Interviewer: The target is an excisionase family DNA-binding protein from Nitrospirota, or possibly one domain of it: MNLRVKDVAGLLSISQKTIYRMIKNETIPCFRVGGQWRFDRGEIVSWIEDTRDIPFHASTRKSSFVDEESISVSEFLRRGGIYYNVAANTKEDAISFCLALIKEEVPQMDIRRLFSAIMEREKLCSTAVGHGTAFPHPMPFKEFASRFSSIALCYLDKPIPFGALDNEDVNTLFFIFPRNERRYLRILAKLSRLLKDEEVIAAVKNFSPADNLYEVFARRETEIFRVAEK

The starting binder is a nanobody: QVQLVESGGGLVQPGGSLRLSCAASGFTLSSSMNSWVRQAPGEGFEWVSSITKSGYIRDGDSAKGRFTTSRDDAKNTLYLQMSNLQPEDTGVYYCATPDDPVKPSGDWSWGQGTQVTVSS

Co-folded model of the target and the binder:
Amino acid sequence: MNLRVKDVAGLLSISQKTIYRMIKNETIPCFRVGGQWRFDRGEIVSWIEDTRDIPFHASTRKSSFVDEESISVSEFLRRGGIYYNVAANTKEDAISFCLALIKEEVPQMDIRRLFSAIMEREKLCSTAVGHGTAFPHPMPFKEFASRFSSIALCYLDKPIPFGALDNEDVNTLFFIFPRNERRYLRILAKLSRLLKDEEVIAAVKNFSPADNLYEVFARRETEIFRVAEK
Amino acid sequence: QVQLVESGGGLVQPGGSLRLSCAASGFTLSSSMNSWVRQAPGEGFEWVSSITKSGYIRDGDSAKGRFTTSRDDAKNTLYLQMSNLQPEDTGVYYCATPDDPVKPSGDWSWGQGTQVTVSS
């Protein structure tokens, strides 16, 4: 699939200016069609999966990939929680009902403003990335940064239309509440890699009990990302 | 308060069939999702299938094509129809449901389990 700059900016929840900077710095896979920048969806997804492991080299600016809070998908998921039986018939209701449930269990946020920002972002392009899964998120993130990073997993009572490029209805929503935009990309990359793992996929697809999901995410995260930095 | 009781397990030859039942009391099964989970000796829990509040069914890879999950709301009972059983299907089969259908407390109610043994 050929994505435009605005589609990728929406997918990653960053500004188009940031995408153009990444293009200039040759840090994002891209190509030209008729003088326009285009992106292959599969390459962008693979690139997201690999961003954690790429050495961050010399800009004359200080690198800030050294972050005091470590990235742990399993820990963030335990913070945000897993929500079952969300009864919704539309994308709008699904997001609204999920945010209402999440508000009860995670740090206070302006749910009405957050919902509006997420819906504006969804108008640009669907966050349904395939396989019945979507990643609703606001743009820009700055106004909605969380004090503590967390992930909420919401299961819909039935699959619903979400505008996915693969035309697959969605029954699984991941909400990422990062401390900042940079952490969003890192969390999304780790989560996306875990969602390709056979054990993690099986647990998620089958609406497994929360303790089982936490255990599977924690164990597989350790195995997959513990590799070889020593 | 919530109680789930599995039944219908037993000894069966490879290729055989069994129908498991899970009778619920103290709550209405259709007010939440319900799941079948199994555990082979010395192994962790394997998710077999789930049925949602509205009746949407998700099957695990091991269940696809061989097992059929259903719920009878009038009897407040969850069923697992198993066919073409193989030795690797041997284990204790549990039904499970969230204690609070909309909260992430992590607490689930489980039945005591029913033994399924597939012996060649």
């Amino acid at each position: 699939m050929n994505l435009r700059v605005k589609d990728v900016a929406g997918l990653l929840s960053i500004s188009q200016k940031t995408i153009y900077r990444m293009i200039k710095n040759e840090t994002i896979p891209c190509f030209r069609v008729g003088g326009q920048w285009r992106f292959d969806r599969g390459e962008i997804v693979s690139w997201i999966e690999d961003t954690r492991d790429i050495p961050f080299h010399a800009s004359t600016r200080k690198s800030s990939f050294v972050d005091e809070e470590s990235i742990s998908v399993s820990e963030f998921l335990r913070r945000g929680g897993i929500y079952y039986n969300v009864a919704a018939n539309t994308k709008e209701d699904a997001i609204s009902f999920c945010l209402a449930l999440i508000k009860e269990e995670v740090p206070q946020m302006d749910i009405r403003r957050l919902f509006s920002a997420i819906m504006e972002r969804e108008k640009l392009c669907s966050t349904a990335v395939g396989h019945g899964t979507a990643f609703p998120h606001p743009m820009p993130f700055k106004e909605f940064a969380s004090r503590f990073s967390s992930i909420a997993l919401c299961y819909l009572d039935k699959p619903i239309p979400f505008g996915a490029l693969d035309n697959e209805d969605v029954n699984t929503l991941f909400f990422i509440f990062p401390r900042n935009e940079r952490r969003y990309l890192r969390i999304l990359a780790k989560l996306s890699r875990l969602l390709k793992d056979e054990e993690v996929i099986a647990a998620v697809k089958n609406f497994s009990p929360a303790d089982n999901l936490y255990e599977v995410f924690a164990r597989r995260e350790t195995e997959i990302f513990r590799v070889a930095e020593k | 308060q919530v109680q789930l009781v599995e039944s219908g397990g037993g000894l069966v030859q490879p290729g055989g069939s069994l129908r498991l039942s899970c009778a619920a009391s103290g709550f209405t099964l259709s007010s939440s999702m319900n799941s079948w989970v199994r555990q082979a000796p010395g192994e962790g829990f394997e998710w077999v299938s789930s049925i949602t509040k509205s009746g949407y069914i998700r099957d695990g890879d091991s269940a696809k094509g061989r097992f059929t999950t259903s719920r009878d709301d009038a009897k407040n009972t969850l069923y697992l129809q198993m066919s073409n059983l193989q030795p690797e299907d041997t284990g204790v089969y549990y039904c499970a449901t969230p204690d609070d259908p909309v909260k992430p407390s992590g607490d689930w109610s489980w039945g005591q389990g029913t033994q399924v043994t597939v012996s060649s």

What is the site like?

Designer: It includes the target's strand from Ile82 to Tyr84, helical residues such as Arg78, Arg79 and Glu105, and loops around Asp157 and Phe207. Numbering is sequential along each chain, with no antibody scheme. All structures and binding effects here are computed, and none has been tested experimentally. The starting nanobody has no reliable placement on the target.

Interviewer: What happens with S32V in CDR1 and S54M in CDR2?

Designer: Predicted binding is reduced relative to the start. Both substitutions exchange a small polar serine for a hydrophobic residue. Neither design settles into a dependable pose, so contacts cannot explain the decline.

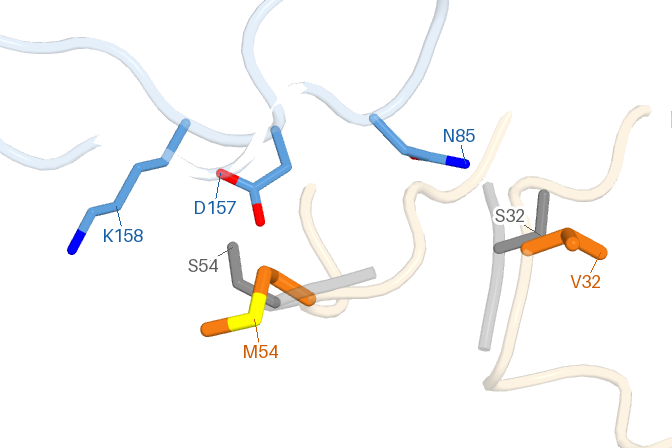
S32V and S54M, with old side chains in gray, new ones in orange, and target Asn85, Asp157 and Lys158 in blue. Throughout, dashed lines are the polar contacts of just the one model drawn; a bond that most other predictions lack is treated as absent in the text.

Interviewer: And S54G alone?

Designer: It is expected to hurt, so the start remains the running best. Glycine removes the hydroxyl and makes the backbone more flexible, but with the pose still uncertain, the cause is unclear.

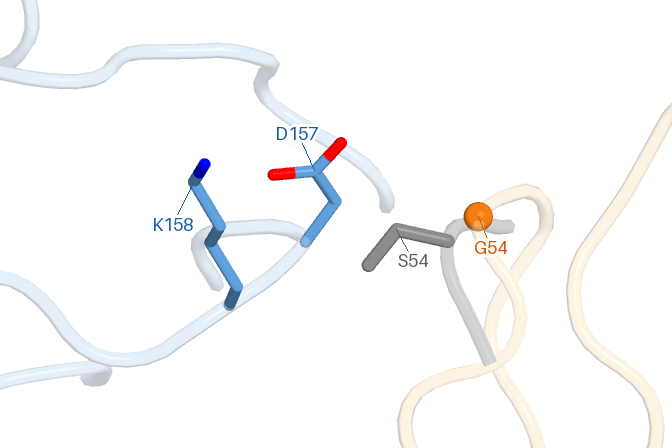
S54G with target Asp157 and Lys158.

Interviewer: What about P104R in CDR3?

Designer: Predicted binding is improved, and this becomes the running best. The binder now has a defined pose, in which its Arg104 hydrogen bonds to the backbone of target Arg78 and Arg79 and rests against Arg79, Gly81 and Glu105. Arginine's reach and hydrogen bond donors, which proline lacks, probably suit this patch.

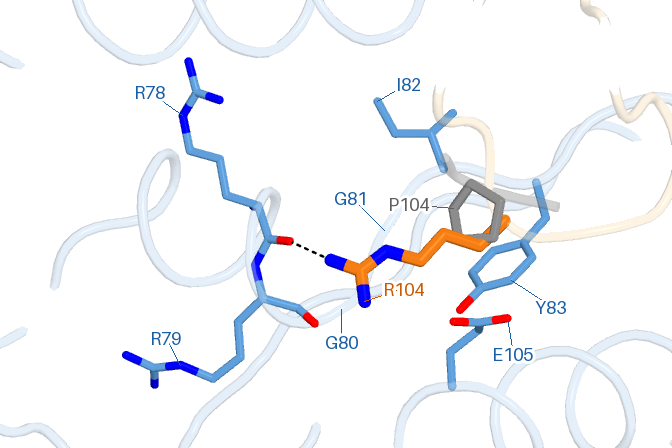
P104R with target Arg78 through Tyr83 and Glu105.

Interviewer: With that carried forward, how does Y56D in CDR2 fare?

Designer: It reduces predicted binding. The binder's Tyr56 lies against target Pro159, and with aspartate the placement becomes uncertain. Aromatic rings pack well against proline, and a short, charged side chain is probably a poor replacement.

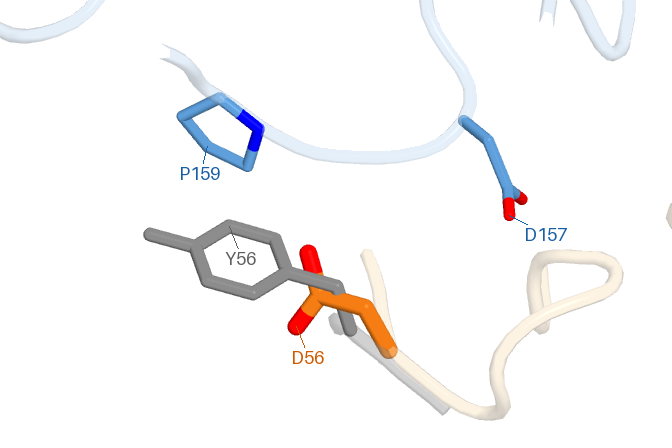
Y56D with target Asp157 and Pro159.

Interviewer: What do S54N and R58Y do together in CDR2?

Designer: They are expected to hurt greatly. In the running best, Ser54 hydrogen bonds to target Asp157 through both backbone and side chain, while Arg58 lies against target Asn171 and Phe207 and bonds to the backbone of Lys205. The variant cannot be placed reliably, and either substitution could be responsible.

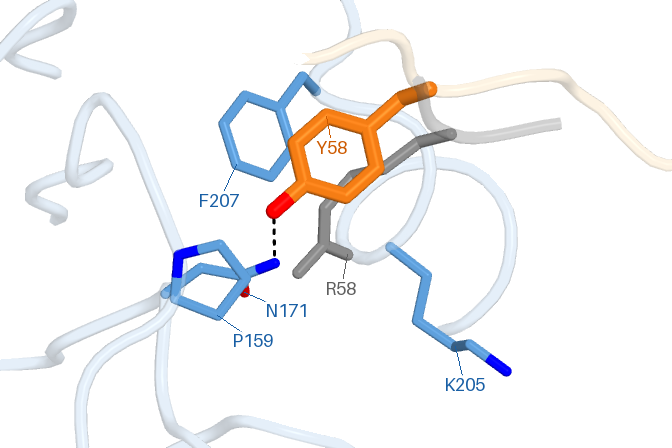
R58Y with target Pro159, Asn171, Lys205 and Phe207.

Interviewer: And R58T paired with P98F in CDR3?

Designer: Predicted binding is sharply reduced. This replaces the same arginine along with the binder's Pro98, which sits against target Tyr84, and no clear pose remains. Phenylalanine may be too bulky for the proline's space, but the pair does not separate the effects.

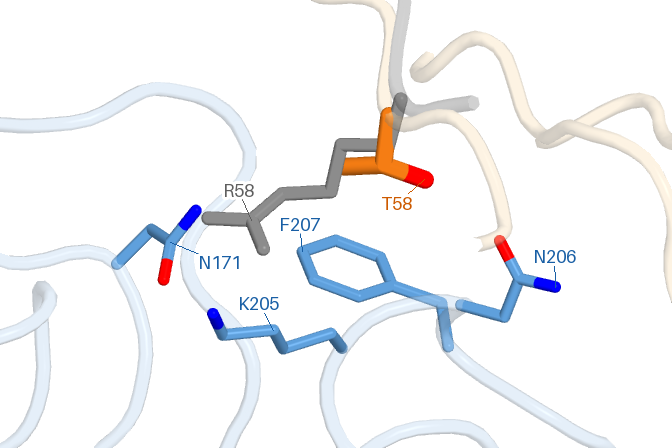
R58T with target Asn171, Lys205, Asn206 and Phe207.

Interviewer: What comes of S105N in CDR3?

Designer: Predicted binding is greatly improved, and S105N joins P104R in the running best. The serine only grazes target Ala210. Asparagine pairs its backbone with that of target Ile82, bonds to that backbone through its side chain too, packs against Ala210 and Tyr214, and hydrogen bonds to Tyr214. Its longer reach and amide group seem to fasten CDR3 to the strand, outweighing a lost salt bridge between binder Asp61 and target Lys205.

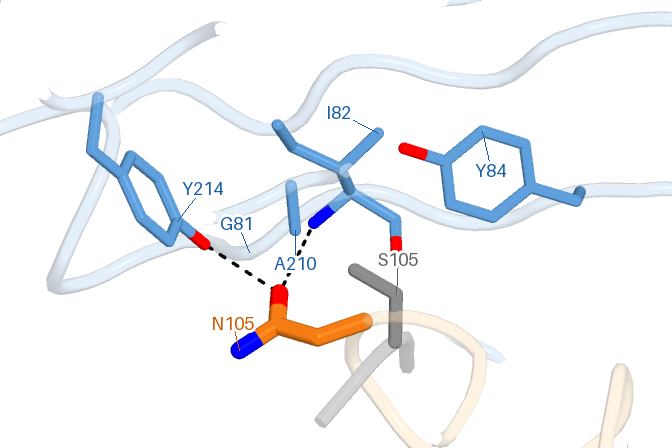
S105N with target Gly81, Ile82, Tyr84, Ala210 and Tyr214.

Interviewer: How about G106K, next door?

Designer: It is expected to hurt considerably. The glycine lightly brushes target Ile82 and Tyr84, whereas lysine finds no lasting partner. Binder Ser50 gains a hydrogen bond to the backbone of target Asn206, but that does not compensate. Glycine's small size or flexibility may matter to the loop's shape.

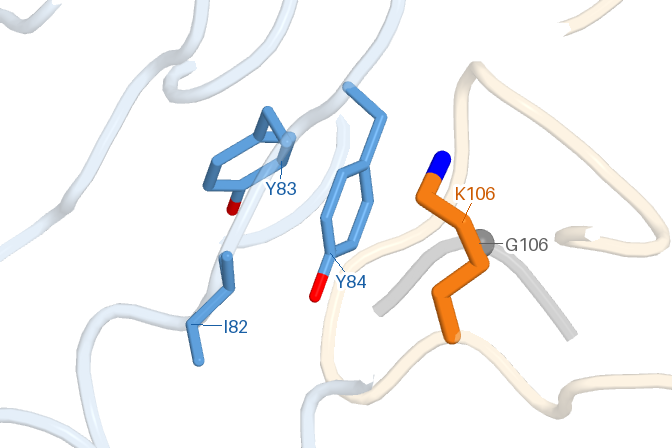
G106K with target Ile82, Tyr83 and Tyr84.

Interviewer: What does T52I do in CDR2?

Designer: It greatly reduces predicted binding. Threonine hydrogen bonds to the backbone of target Asp157 and touches Asp157 and Phe207; isoleucine keeps only the Phe207 contact. The binder's Lys53 and Ser54 also lose their bonds to Asp157, although its Ser50 and Gly60 gain bonds to target Asn206. The threonine hydroxyl probably holds this whole turn against the target.

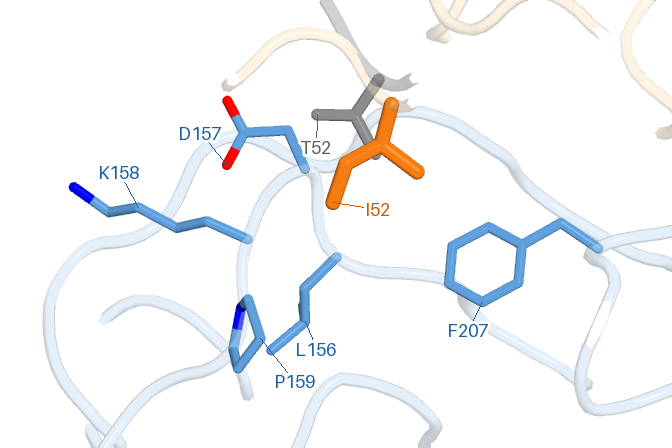
T52I with target Leu156 through Pro159 and Phe207.

Interviewer: And R104D?

Designer: Predicted binding is much reduced. In the running best, arginine forms a salt bridge with target Glu105 besides its bonds to Arg78 and Arg79. Aspartate loses these and, in a shifted pose, contacts target Ile82, Tyr84 and Ala210. Among other rearrangements, it takes over the backbone pairing with Ile82 from binder Asn105. A negative charge plausibly fits poorly near Glu105 and backbone carbonyls.

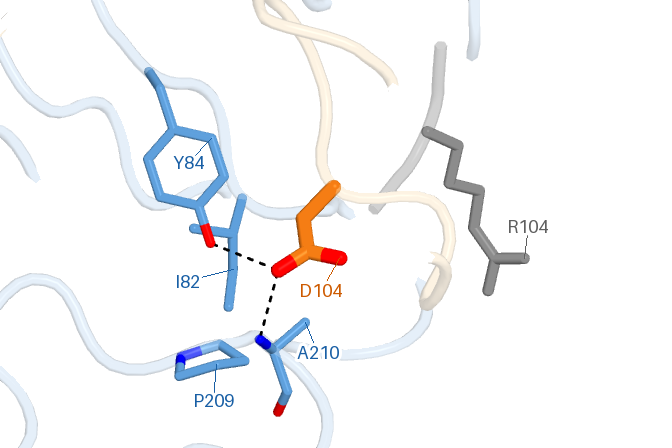
R104D, with the old binder laid onto the new pose, beside target Ile82, Tyr84, Pro209 and Ala210.

Interviewer: What about P98V with R104P?

Designer: The pair is expected to hurt substantially. Valine preserves the contact with target Tyr84, but the restored proline touches only target Tyr83, giving up arginine's hydrogen bonds and salt bridge. Binder Ser32 and Met33 also lose their bonds to target Asn85. Given the P104R result, losing arginine is the likelier cause, though valine may contribute.

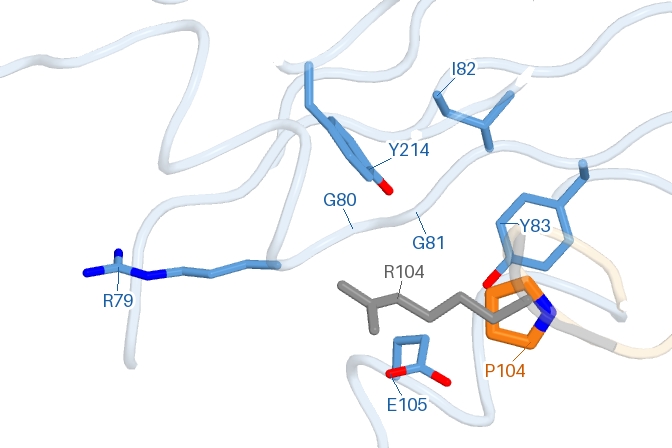
R104P with target Arg79 through Tyr83, Glu105 and Tyr214.

Interviewer: How do S32L and Y56S fare?

Designer: They bring a large reduction in predicted binding. Binder Ser32 had a hydrogen bond to target Asn85, and binder Tyr56 covered target Pro159; the variant has no trustworthy pose. Losing the ring echoes Y56D, but the leucine could also matter.

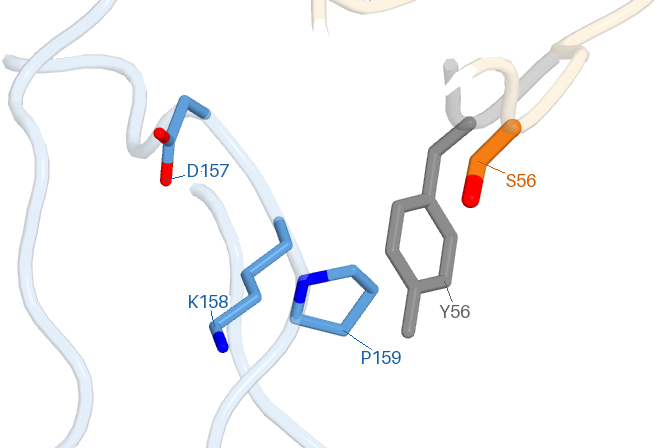
Y56S with target Asp157, Lys158 and Pro159.

Interviewer: And S35K in CDR1 with R104E?

Designer: Predicted binding is strongly reduced, and the placement becomes uncertain. Binder Ser35 only skims target Phe207, and lysine needs much more room. Glutamate puts a negative charge where arginine paired with target Glu105. Repulsion would agree with R104D, but it is not isolated here.

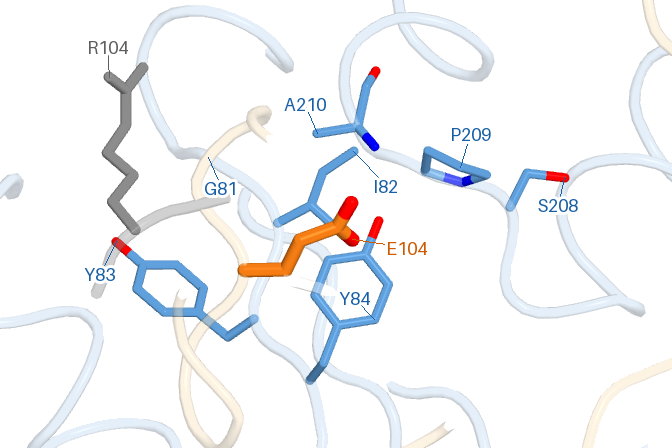
R104E, with the variant laid onto the earlier design's pose, beside target Gly81 through Tyr84 and Ser208 through Ala210.

Interviewer: What happens with K53S and R58T in CDR2?

Designer: They are expected to help, and both enter the running best. Binder Lys53 bonded through its backbone to target Asp157; serine instead engages target Asn85 through backbone and hydroxyl. Binder Thr58 keeps the bond to the backbone of target Lys205, while its packing moves from Lys205 to Phe207.

Elsewhere, binder Ser50 and Ser54 gain bonds to the target backbone, while Ser32 and Met33 lose theirs to target Asn85, as does Trp47 to target Asn206. Small hydroxyl side chains may seat CDR2 better, though neither substitution earns the credit alone. The result also suggests that P98F was the problem in the earlier R58T pair, although the background differs.

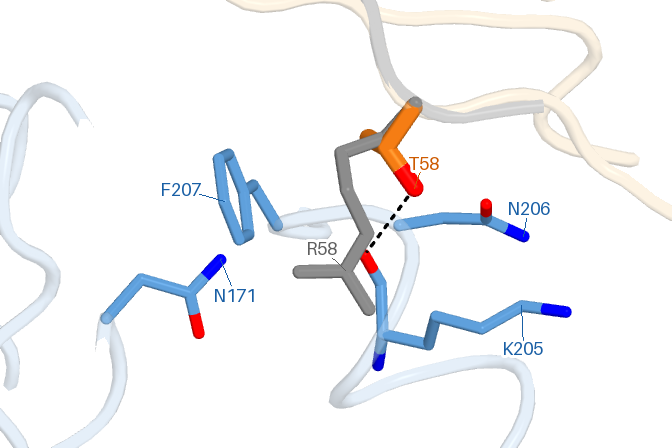
R58T with target Asn171, Lys205, Asn206 and Phe207.

Interviewer: What about M33L in CDR1 with V102G in CDR3?

Designer: Predicted binding is improved, and both are carried forward. Leucine retains methionine's packing against target Tyr84 and Phe207 but drops Asn85. Valine rested against target Leu101, whereas glycine only brushes Tyr83, Tyr84 and Leu101. The contacts do not explain the gain; leucine may fit the aromatic rings better, or glycine may relax the loop.

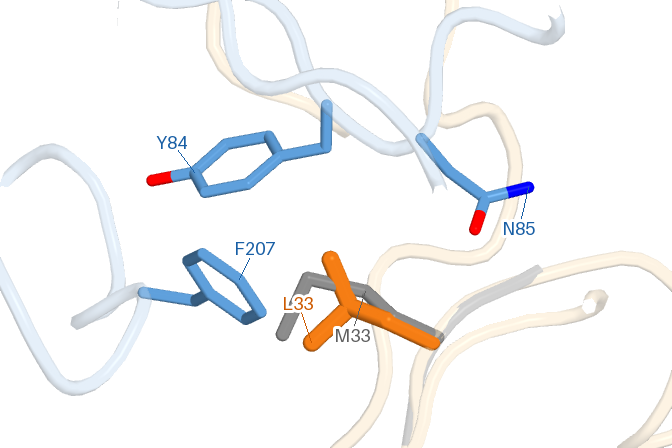
M33L with target Tyr84, Asn85 and Phe207.

Interviewer: And P101E with G102T in CDR3?

Designer: Together they reduce predicted binding. Glutamate keeps proline's packing against target Tyr84 and Asn85 and adds a hydrogen bond to Asn85, but the backbone pairing with Tyr84 disappears. Threonine, like glycine, makes only glancing contact, and binder Thr58 loses its bond to target Lys205. Proline's rigidity may keep the backbone aligned, though either substitution could disturb it.

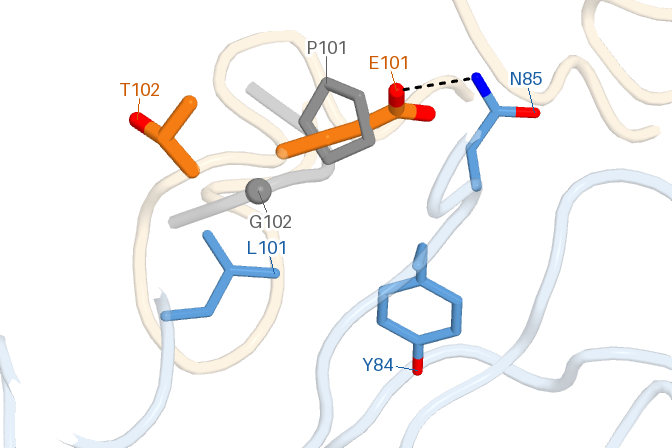
P101E and G102T with target Tyr84, Asn85 and Leu101.

Interviewer: What does D59Y do in CDR2?

Designer: Predicted binding is essentially unchanged, so the running best keeps aspartate. That residue scarcely reaches target Lys205 and Asn206, and tyrosine only grazes Asn206. The position appears peripheral to the interface.

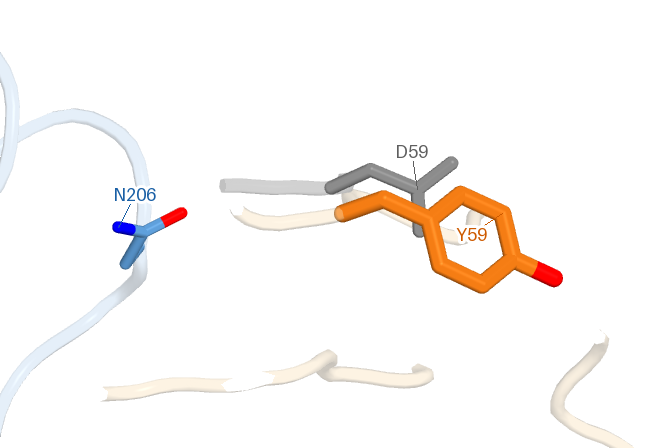
D59Y with target Asn206.

Interviewer: Which design is best overall?

Designer: The one carrying M33L, K53S, R58T, V102G, P104R and S105N. Its predicted binding is greatly improved over the start, and its interface is modeled with confidence. Its sequence is: QVQLVESGGGLVQPGGSLRLSCAASGFTLSSSLNSWVRQAPGEGFEWVSSITSSGYITDGDSAKGRFTTSRDDAKNTLYLQMSNLQPEDTGVYYCATPDDPGKRNGDWSWGQGTQVTVSS

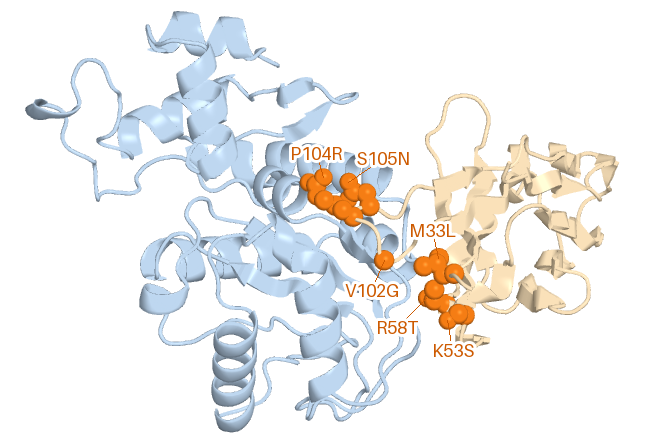
The final complex, with the target in pale blue, the binder in pale orange, and side chains that differ from the start as orange spheres.

Interviewer: So what does this target want from a binder?

Designer: The predictions favor hydrogen bonds to its exposed backbone, supported by packing around its Tyr84 and Phe207. The clearest evidence is in CDR3: a long, positive arginine at 104 reaches target Arg78, Arg79 and Glu105, and an asparagine at 105 engages target Ile82 and Tyr214. Keeping the binder's Gly106 is favored too, as are, less certainly, its Pro98 and Pro101 against target Tyr84.

In CDR2, they favor small hydroxyl side chains at 52 and 54 facing target Asp157, and an aromatic ring at 56 over target Pro159. Binder Ser53, Thr58, Leu33 and Gly102 have support only from paired substitutions. The binder's Trp47, Trp108 and Trp110 surround target Pro209, though no variant probes them.

The modeled results argue against acidic residues at binder position 104, lysine at 106, a purely hydrophobic residue at 52, and removal of the ring at 56.